# Designing a minibinder against UPF0342 protein EDD71_105161

The target is UPF0342 protein EDD71_105161 from Clostridiaceae.

Target sequence: MSVYDKAHELARALKVAPEVVEYKRALDKIKANEKNKKMVDDFRNKQIEMYKLKMEGKEPSKEQMDAINNLMGIISLNSDIREFLGAEMRFSRLWEDIMKILGDAVDIDLDFGQNK

Starting binder: SPFSPKLKRLAEAALRALERFEEAESEEEAERAVVEFARIALEFSKTASPEDPDATALFRAITGEFLRDYFERQ

A model of the two together, with the target as the first chain:
Amino acid sequence: MSVYDKAHELARALKVAPEVVEYKRALDKIKANEKNKKMVDDFRNKQIEMYKLKMEGKEPSKEQMDAINNLMGIISLNSDIREFLGAEMRFSRLWEDIMKILGDAVDIDLDFGQNK
Amino acid sequence: SPFSPKLKRLAEAALRALERFEEAESEEEAERAVVEFARIALEFSKTASPEDPDATALFRAITGEFLRDYFERQ
Repeated sequence: MSVYDKAHELARALKVAPEVVEYKRALDKIKANEKNKKMVDDFRNKQIEMYKLKMEGKEPSKEQMDAINNLMGIISLNSDIREFLGAEMRFSRLWEDIMKILGDAVDIDLDFGQNK
Repeated sequence: SPFSPKLKRLAEAALRALERFEEAESEEEAERAVVEFARIALEFSKTASPEDPDATALFRAITGEFLRDYFERQ
């Protein structure tokens, strides 16, 4: 059985994986409620900005920390947003686990654009 | 903090791929951003260790946003 046959088998398994199915359903609920969609957008933007600062060796300001903590408080009271963020975490973990399996199997230095 | 130079470069590349995907004006541009992101994700998985919690958290947040944008584009 070829590598391509196995890749298609993986793709078929992903289509029915609980992590993917639950994510899509939770995403549809978020998309149907504009207020919730905006809160998720805002939370994700603040989260990424906080980790970007940490990546640069900086700490978030008190104002940034207060804004994130306030959003987390609001989110904790919203079951649809909690469900979405949980489903997203589980799907992202599945994705990372698959990338780890593939990366371990392909023991090469992936430096795209330099081997032309 | 615990961002190795390589993990920092990968995170920065992932942020650029996300921006390219969000700004894509054609299906071809969007597909190239997806391929670039998948390449970066694979390299991150080979590079990251349990000792890199902030890098893992940042990359997970970028991945989540990419997945959301991807499925919203569908």

All structures and effects on binding described here are computed, not measured, and reflect how a prediction model judges each interface.

## p.Phe3Met and p.Leu67Ala

The binder's loop residue Phe3 rests on target Lys54 and Met55, and Leu67, in its third helix, touches target Phe91. What happens when they become methionine and alanine?

The pair is predicted to be neutral, so the starting design remains the reference. Met3 keeps only the Met55 contact, while Ala67 touches target Tyr23 and Phe91. Smaller nonpolar side chains seem adequate here.

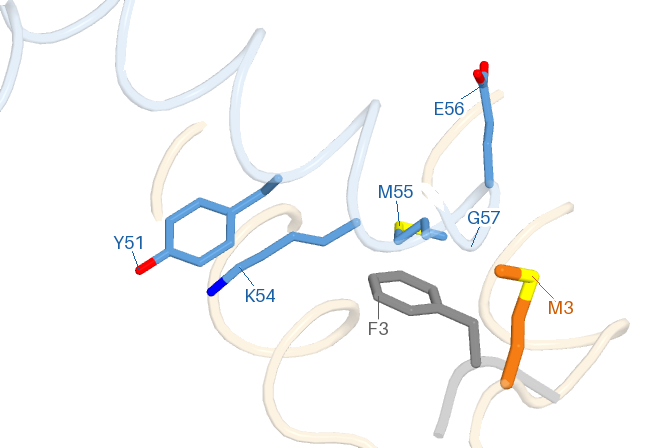
The p.Phe3Met change near target Lys54 and Met55, with the old side chain gray, the new one orange and target residues blue. Each close-up shows one of several predicted models, with close polar atoms joined by dashes; the description keeps to bonds found in a majority of the models.

## p.Lys8Phe and p.Leu58Ile

Lys8, in the binder's first helix, lies against target Met55, and Leu58, in the third, against target Tyr51. How do phenylalanine and isoleucine compare?

This variant is a far poorer predicted binder and is dropped. Both contacts survive, and Ile58 adds target Ile48, though binder Glu12 leaves Met55. Isoleucine branches close to the backbone and may suit the helix less well, but the contacts hardly explain so large a decline.

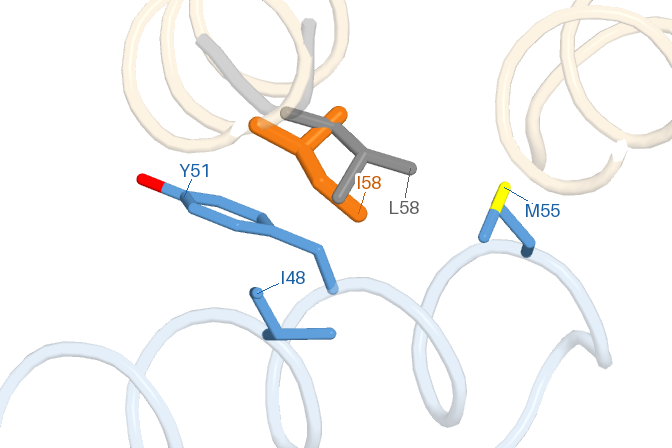
The p.Leu58Ile change beside target Ile48, Tyr51 and Met55.

## p.Phe3Met and p.Arg68Glu

Binder Arg68, in the third helix, forms a salt bridge with target Asp41, lies against Leu27 and Phe84, and has a backbone hydrogen bond to Tyr23. What follows from reversing its charge while replacing Phe3, the contact for target Lys54 and Met55?

Predicted binding is weaker, and the reference stands. Met3 again touches only Met55. Glu68 pairs with target Lys37 and Arg44, but loses the nonpolar contacts and puts a negative charge near Asp41, which probably outweighs the new salt bridges.

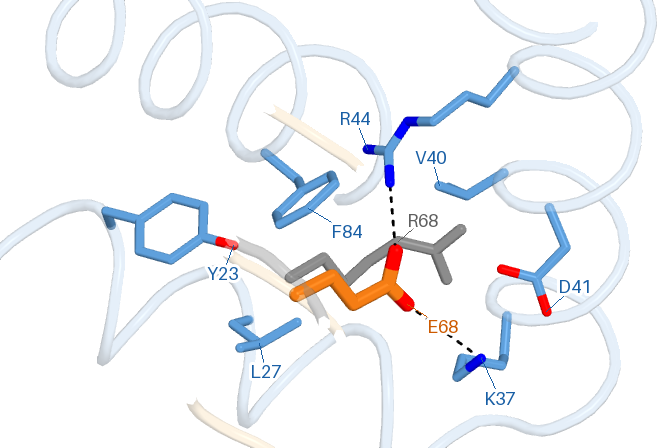
The p.Arg68Glu change among target Leu27, Lys37, Asp41, Arg44 and Phe84.

## p.Thr63Tyr and p.Phe71His

Along the binder's third helix, Thr63 touches target Trp95, and Phe71 nestles against target Tyr23, Lys24 and Phe91. What do two polar rings do here?

They are predicted to be deleterious and are not kept. Tyr63 reaches Phe91 and hydrogen-bonds to Trp95, but His71 trades all three of phenylalanine's partners for target Leu27. Losing that aromatic packing is a plausible cost, although either change could contribute.

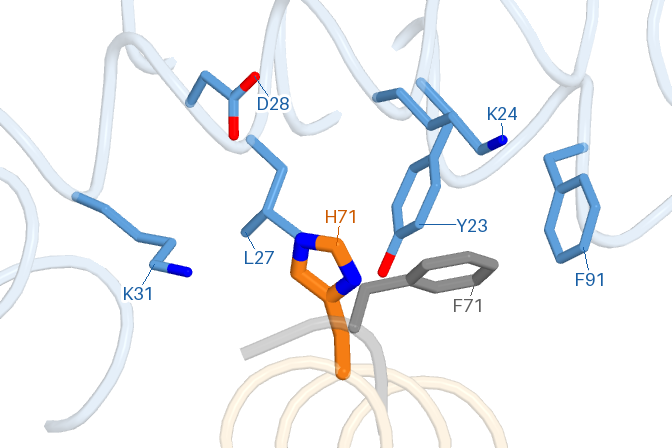
The p.Phe71His change near target Tyr23, Lys24, Leu27 and Phe91.

## p.Ala41Ser and p.Leu42Met

In the binder's second helix, Ala41 touches target Met99, and Leu42 meets target Gly103 and Leu110. What is the effect of adding a hydroxyl to one and lengthening the other?

The result is a better predicted binder, which becomes the reference. Ser41 keeps Met99 and hydrogen-bonds to target Trp95, while Met42 lies across Met99, Leu102 and Gly103. A small polar group beside a flexible nonpolar chain seems to fit this face closely, though their separate shares are unknown.

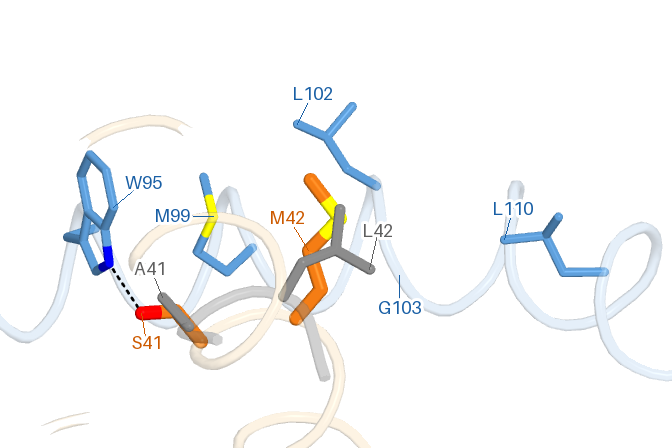
The p.Ala41Ser and p.Leu42Met changes against target Trp95, Met99, Leu102 and Gly103.

## p.Leu67Lys and p.Arg68Tyr

Binder Leu67 sits on target Phe91, while Arg68 pairs with target Asp41 and touches Leu27 and Phe84. How does the design fare with the positive charge at 67 and a ring at 68?

Predicted binding is much weaker, so both changes are discarded. Lys67 hydrogen-bonds to target Ser92, and Tyr68 adds Val40 and Arg44, but the salt bridge to Asp41 becomes a hydrogen bond. That exchange, or a charge beside nonpolar Phe91, could be responsible.

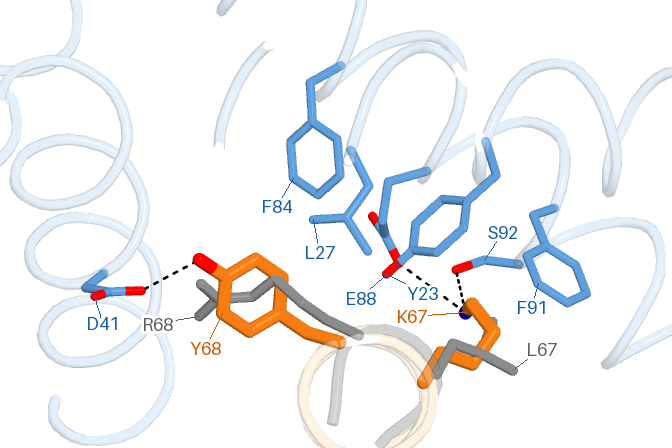
The p.Leu67Lys and p.Arg68Tyr changes near target Leu27, Asp41, Phe84, Phe91 and Ser92.

## p.Ala38Ile and p.Glu65His

Ala38, in the binder's second helix, touches target Trp95, and Glu65, in the third, rests against target Arg44. Does bulk at 38 with histidine at 65 make a difference?

The combination is predicted to be deleterious, leaving the reference in place. Ile38 adds target Met99, and His65 still touches Arg44. The contacts offer no clear explanation.

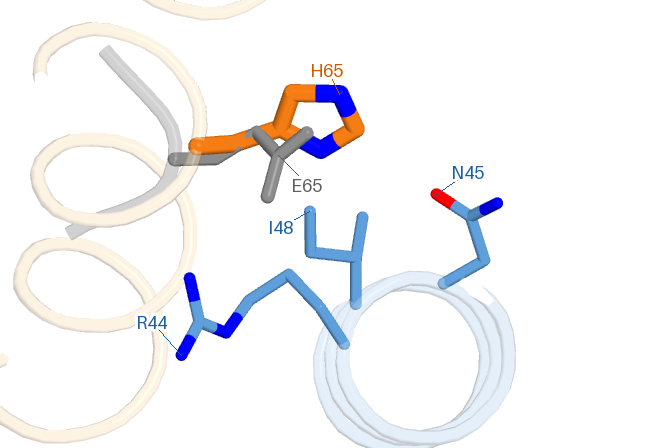
The p.Glu65His change beside target Arg44, Asn45 and Ile48.

## p.Ser41Thr and p.Arg60Gln

Binder Ser41 hydrogen-bonds to target Trp95. Arg60, in the third helix, touches target Met89 and forms a salt bridge with Glu96, despite nearby Arg93. What do threonine and glutamine bring?

They yield a poorer predicted binder and are set aside. Thr41 touches Trp95 without the hydrogen bond, and Gln60 only grazes target Arg44 and Ser92. Binder Phe37 and Ala38 also leave Trp95. Either lost polar interaction may matter.

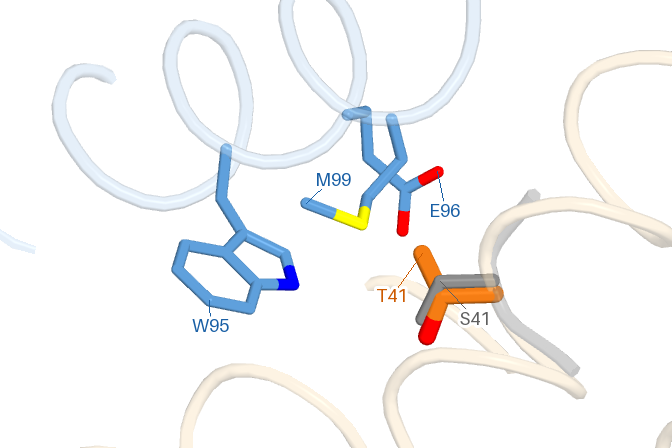
The p.Ser41Thr change next to target Trp95, Glu96 and Met99.

## p.Lys8Tyr and p.Met42His

The binder's Lys8 touches target Met55, and its Met42 covers target Met99, Leu102 and Gly103. How do tyrosine and histidine perform in their places?

This pair is predicted to be strongly deleterious, and the reference holds. Tyr8 stays on Met55. His42 gains hydrogen bonds to target Asp104 but loses Leu102, suggesting that polar bonds are a poor substitute for nonpolar packing here.

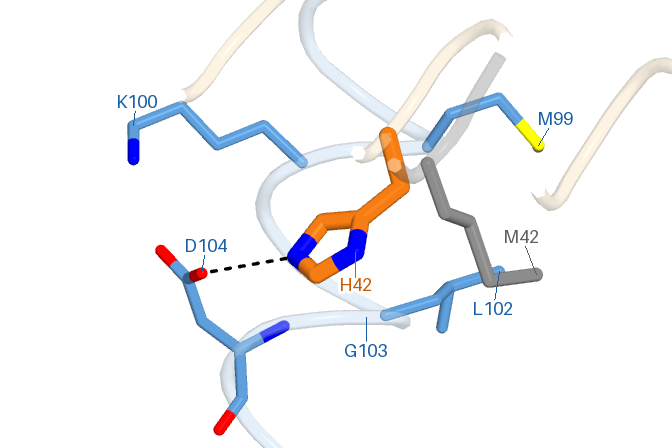
The p.Met42His change among target Met99, Leu102, Gly103 and Asp104.

## p.Ser41Val and p.Leu58Trp

Binder Ser41 bonds to target Trp95 and touches Met99, while Leu58 leans on target Tyr51. What comes of larger, hydrophobic residues at both sites?

Predicted binding becomes far weaker, and neither is retained. Trp58 spreads over target Ile48, Tyr51, Lys52 and Met55, but Val41 loses Trp95, as do binder Phe37 and Ala38. The added bulk may keep the second helix from seating properly.

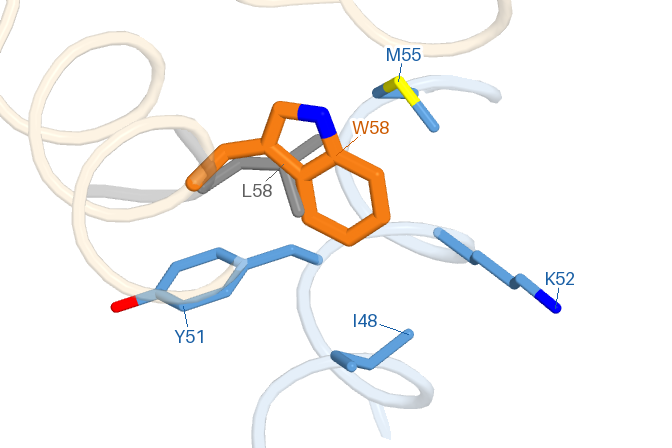
The p.Leu58Trp change against target Ile48, Tyr51, Lys52 and Met55.

## p.Glu65His and p.Phe71Met

Binder Glu65 contacts target Arg44, and Phe71 contacts target Tyr23, Lys24 and Phe91. Where do histidine and methionine leave the design?

It is a poorer predicted binder, so the reference is unchanged. His65 leaves Arg44 and only skims the target. Met71 keeps all three partners and adds target Leu27, though a flexible chain may not match a ring's fit. Either change could be the cause.

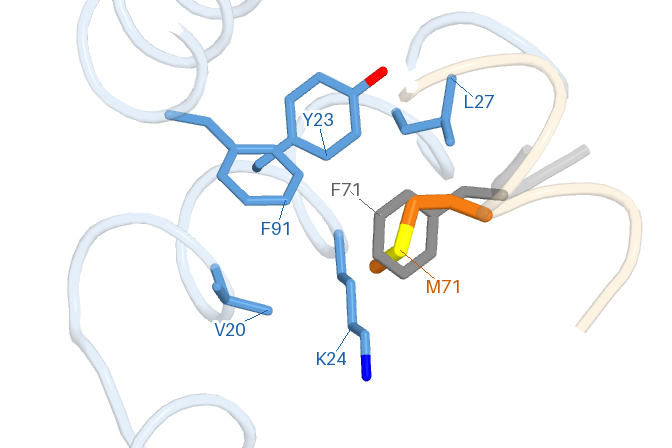
The p.Phe71Met change near target Tyr23, Lys24, Leu27 and Phe91.

## p.Lys8Phe and p.Asp54Val

Binder Lys8 touches target Met55, and Asp54, early in the third helix, forms a salt bridge with target Lys54. What if both become nonpolar?

Predicted binding is essentially unchanged, and the reference stays. Phe8 touches target Met55 and Glu56, while Val54 rests on Lys54 and Met55. Packing may offset the lost salt bridge. Since Phe8 is tolerated here, suspicion for the earlier decline shifts toward p.Leu58Ile.

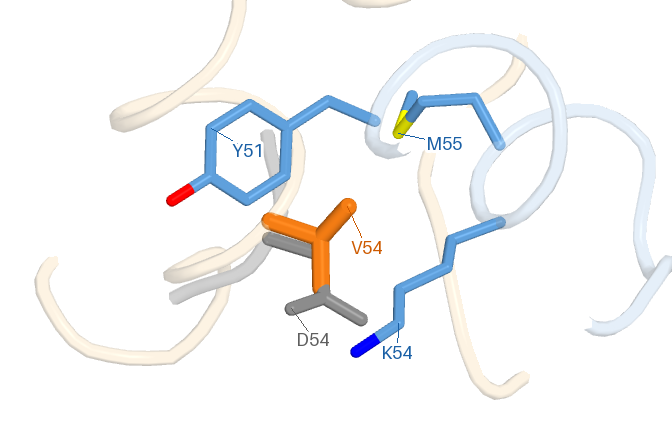
The p.Asp54Val change beside target Tyr51, Lys54 and Met55.

## p.Arg60Glu and p.Leu67Lys

The binder's Arg60 pairs with target Glu96, and its Leu67 touches target Phe91. What results from an acid at 60 and a base at 67?

The variant is a much poorer predicted binder and is abandoned. Glu60 loses the salt bridge and scarcely reaches target Ser92, while Lys67 again hydrogen-bonds to Ser92 beside Phe91. Both lysine variants fare badly, hinting that position 67 prefers to be nonpolar, although neither isolates the change.

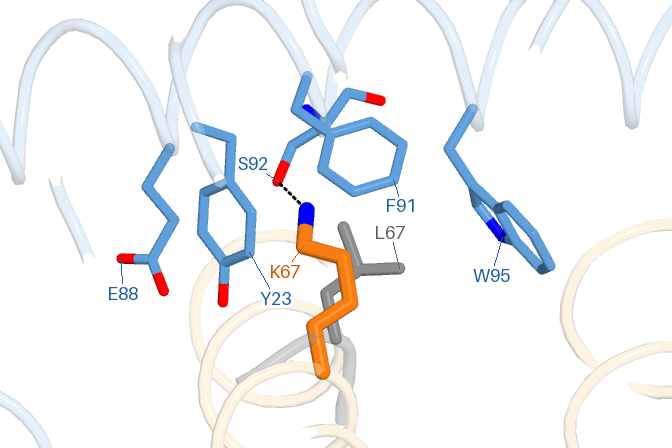
The p.Leu67Lys change near target Phe91, Ser92 and Trp95.

## p.Leu15Gln and p.Ala61Phe

Leu15, in the binder's first helix, rests on target Lys52. Ala61, in the third, just brushes target Arg44, Gln47 and Ile48. How do glutamine and phenylalanine affect the interface?

Together they are predicted to be deleterious and go no further. Phe61 presses against all three neighbors plus target Tyr51, while Gln15 makes little contact. Binder Glu12, Met42 and Lys46 each lose a partner, so the ring may shift the binder's seating.

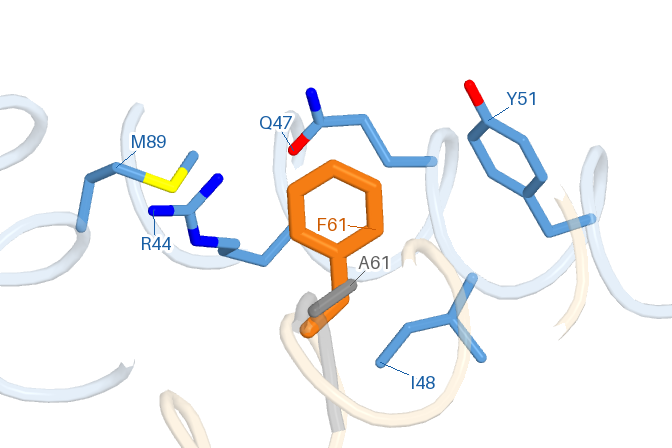
The p.Ala61Phe change among target Arg44, Gln47, Ile48 and Tyr51.

## p.Leu58Phe and p.Gly64Pro

In the binder's third helix, Leu58 touches target Tyr51, and Gly64 makes only faint contact with target Tyr23, Glu88 and Ser92. What happens with phenylalanine and proline?

Predicted binding is far weaker, and the reference remains. Phe58 adds target Met55, from which binder Lys8 and Glu12 withdraw. Pro64 contacts Glu88 and bonds through its backbone to Tyr23, but proline lacks the amide hydrogen that helices rely on and may strain this one.

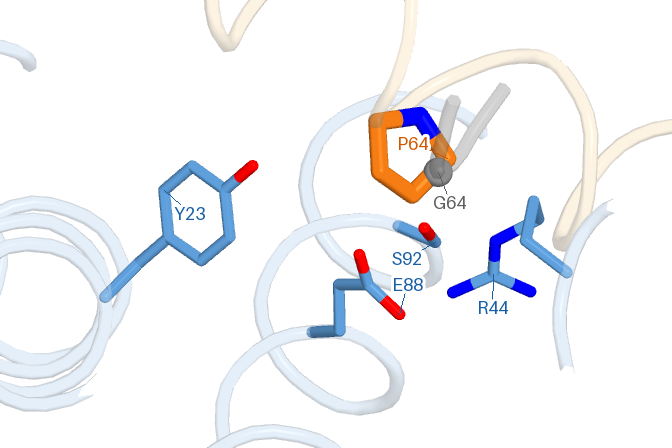
The p.Gly64Pro change near target Tyr23, Glu88 and Ser92.

## p.Lys8Asn and p.Arg60Met

Binder Lys8 lies on target Met55, and Arg60 pairs with target Glu96 close to Arg93. What does removing both positive charges do?

It gives a poorer predicted binder, which is not adopted. Asn8 hardly reaches Met55, and Met60 touches target Ser92 and Arg93 with no salt bridge. Every replacement of Arg60 has accompanied a decline, suggesting that its pairing with Glu96 outweighs repulsion from Arg93.

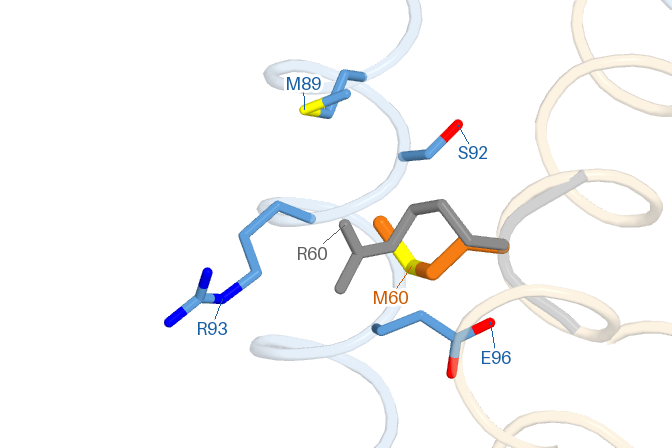
The p.Arg60Met change beside target Ser92, Arg93 and Glu96.

## p.Lys46Arg and p.Gly64Gln

Lys46, in the binder's second helix, touches target Gly103 and Asp104, while Gly64 is only loosely near target Tyr23, Glu88 and Ser92. What is the effect of arginine and glutamine?

The pair is predicted to be beneficial, and this variant becomes the reference. Arg46 adds a salt bridge to target Asp107 and a hydrogen bond to the Ile108 backbone. Gln64 rests on Glu88 and hydrogen-bonds to target Arg44 and Ser92. Both probably reach polar partners that were underused, and the credit cannot be divided.

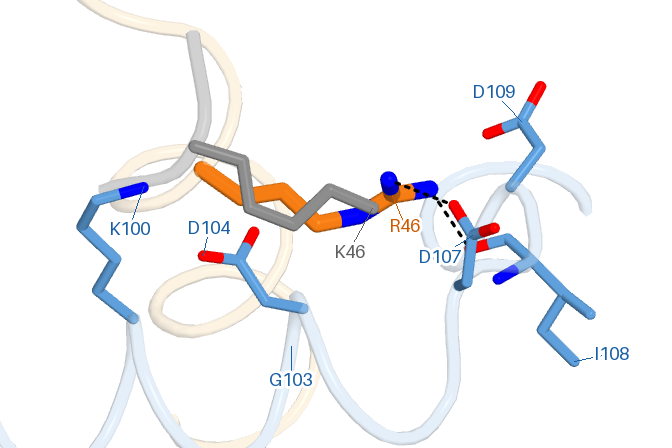
The p.Lys46Arg change near target Gly103, Asp104, Asp107 and Ile108.

## p.Pro53Thr and p.Glu65Gln

Pro53, early in the binder's third helix, has no lasting target contact, and Glu65 touches target Arg44. Do threonine and glutamine alter the prediction?

They are predicted to be neutral and are not carried forward. Thr53 also stays clear of the target, and Gln65 keeps Arg44. Position 65 apparently does not need a negative charge.

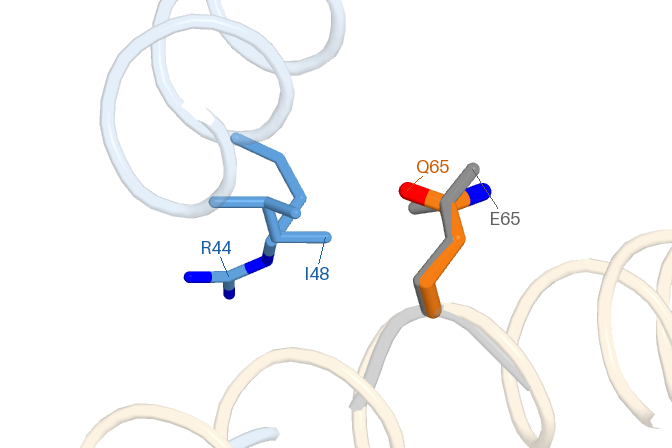
The p.Glu65Gln change beside target Arg44 and Ile48.

## p.Leu58Phe and p.Gln64Arg

Binder Leu58 now touches target Tyr51 and Met55, and Gln64 hydrogen-bonds to target Arg44 and Ser92. How do two larger side chains compare?

Predicted binding is weaker, so the reference is kept. Phe58 adds target Ile48 and Lys52, while Arg64 keeps the bond to Ser92 but loses the one to Arg44. A positive charge beside Arg44 may be unwelcome, though every replacement of Leu58 has also come with a decline.

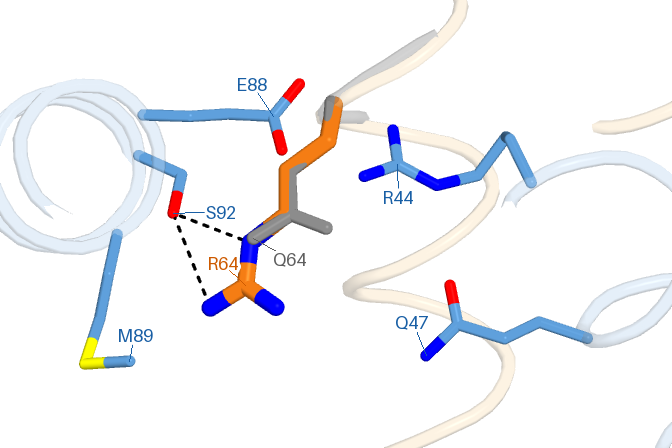
The p.Gln64Arg change among target Arg44, Glu88 and Ser92.

## The final design

The best design carries p.Ala41Ser, p.Leu42Met, p.Lys46Arg and p.Gly64Gln. It is a far better predicted binder than the start, and its interface is modelled with confidence.

Final binder: SPFSPKLKRLAEAALRALERFEEAESEEEAERAVVEFARISMEFSRTASPEDPDATALFRAITQEFLRDYFERQ

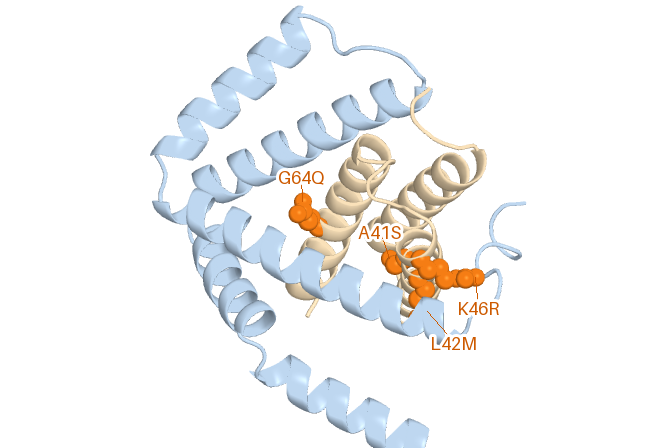
The final complex, with the target pale blue, the binder pale orange and side chains that differ from the start as orange spheres.

## What this target wants from a binder

These preferences are inferred from paired changes. On the binder's second helix, the predictions favor a small hydroxyl at 41 for target Trp95, a flexible nonpolar chain at 42 for target Met99 and Leu102, and arginine at 46 for target Asp107.

On the third helix, they favor leucine at 58 against target Tyr51, a small residue at 61, and glutamine at 64 linking target Arg44 and Ser92. Arginines at 60 and 68 suit target Glu96 and Asp41, while a nonpolar residue at 67 and phenylalanine at 71 cover target Phe91. Binder positions 3, 53 and 54 appear more forgiving.

The predictions argue against branching at binder position 41, branching near the backbone or rings at 58, histidine at 42 or 65, proline at 64, lysine at 67, and removing either third-helix arginine. Extra contacts from bulky side chains often accompany weaker predicted binding, so a close fit seems to matter more than added size.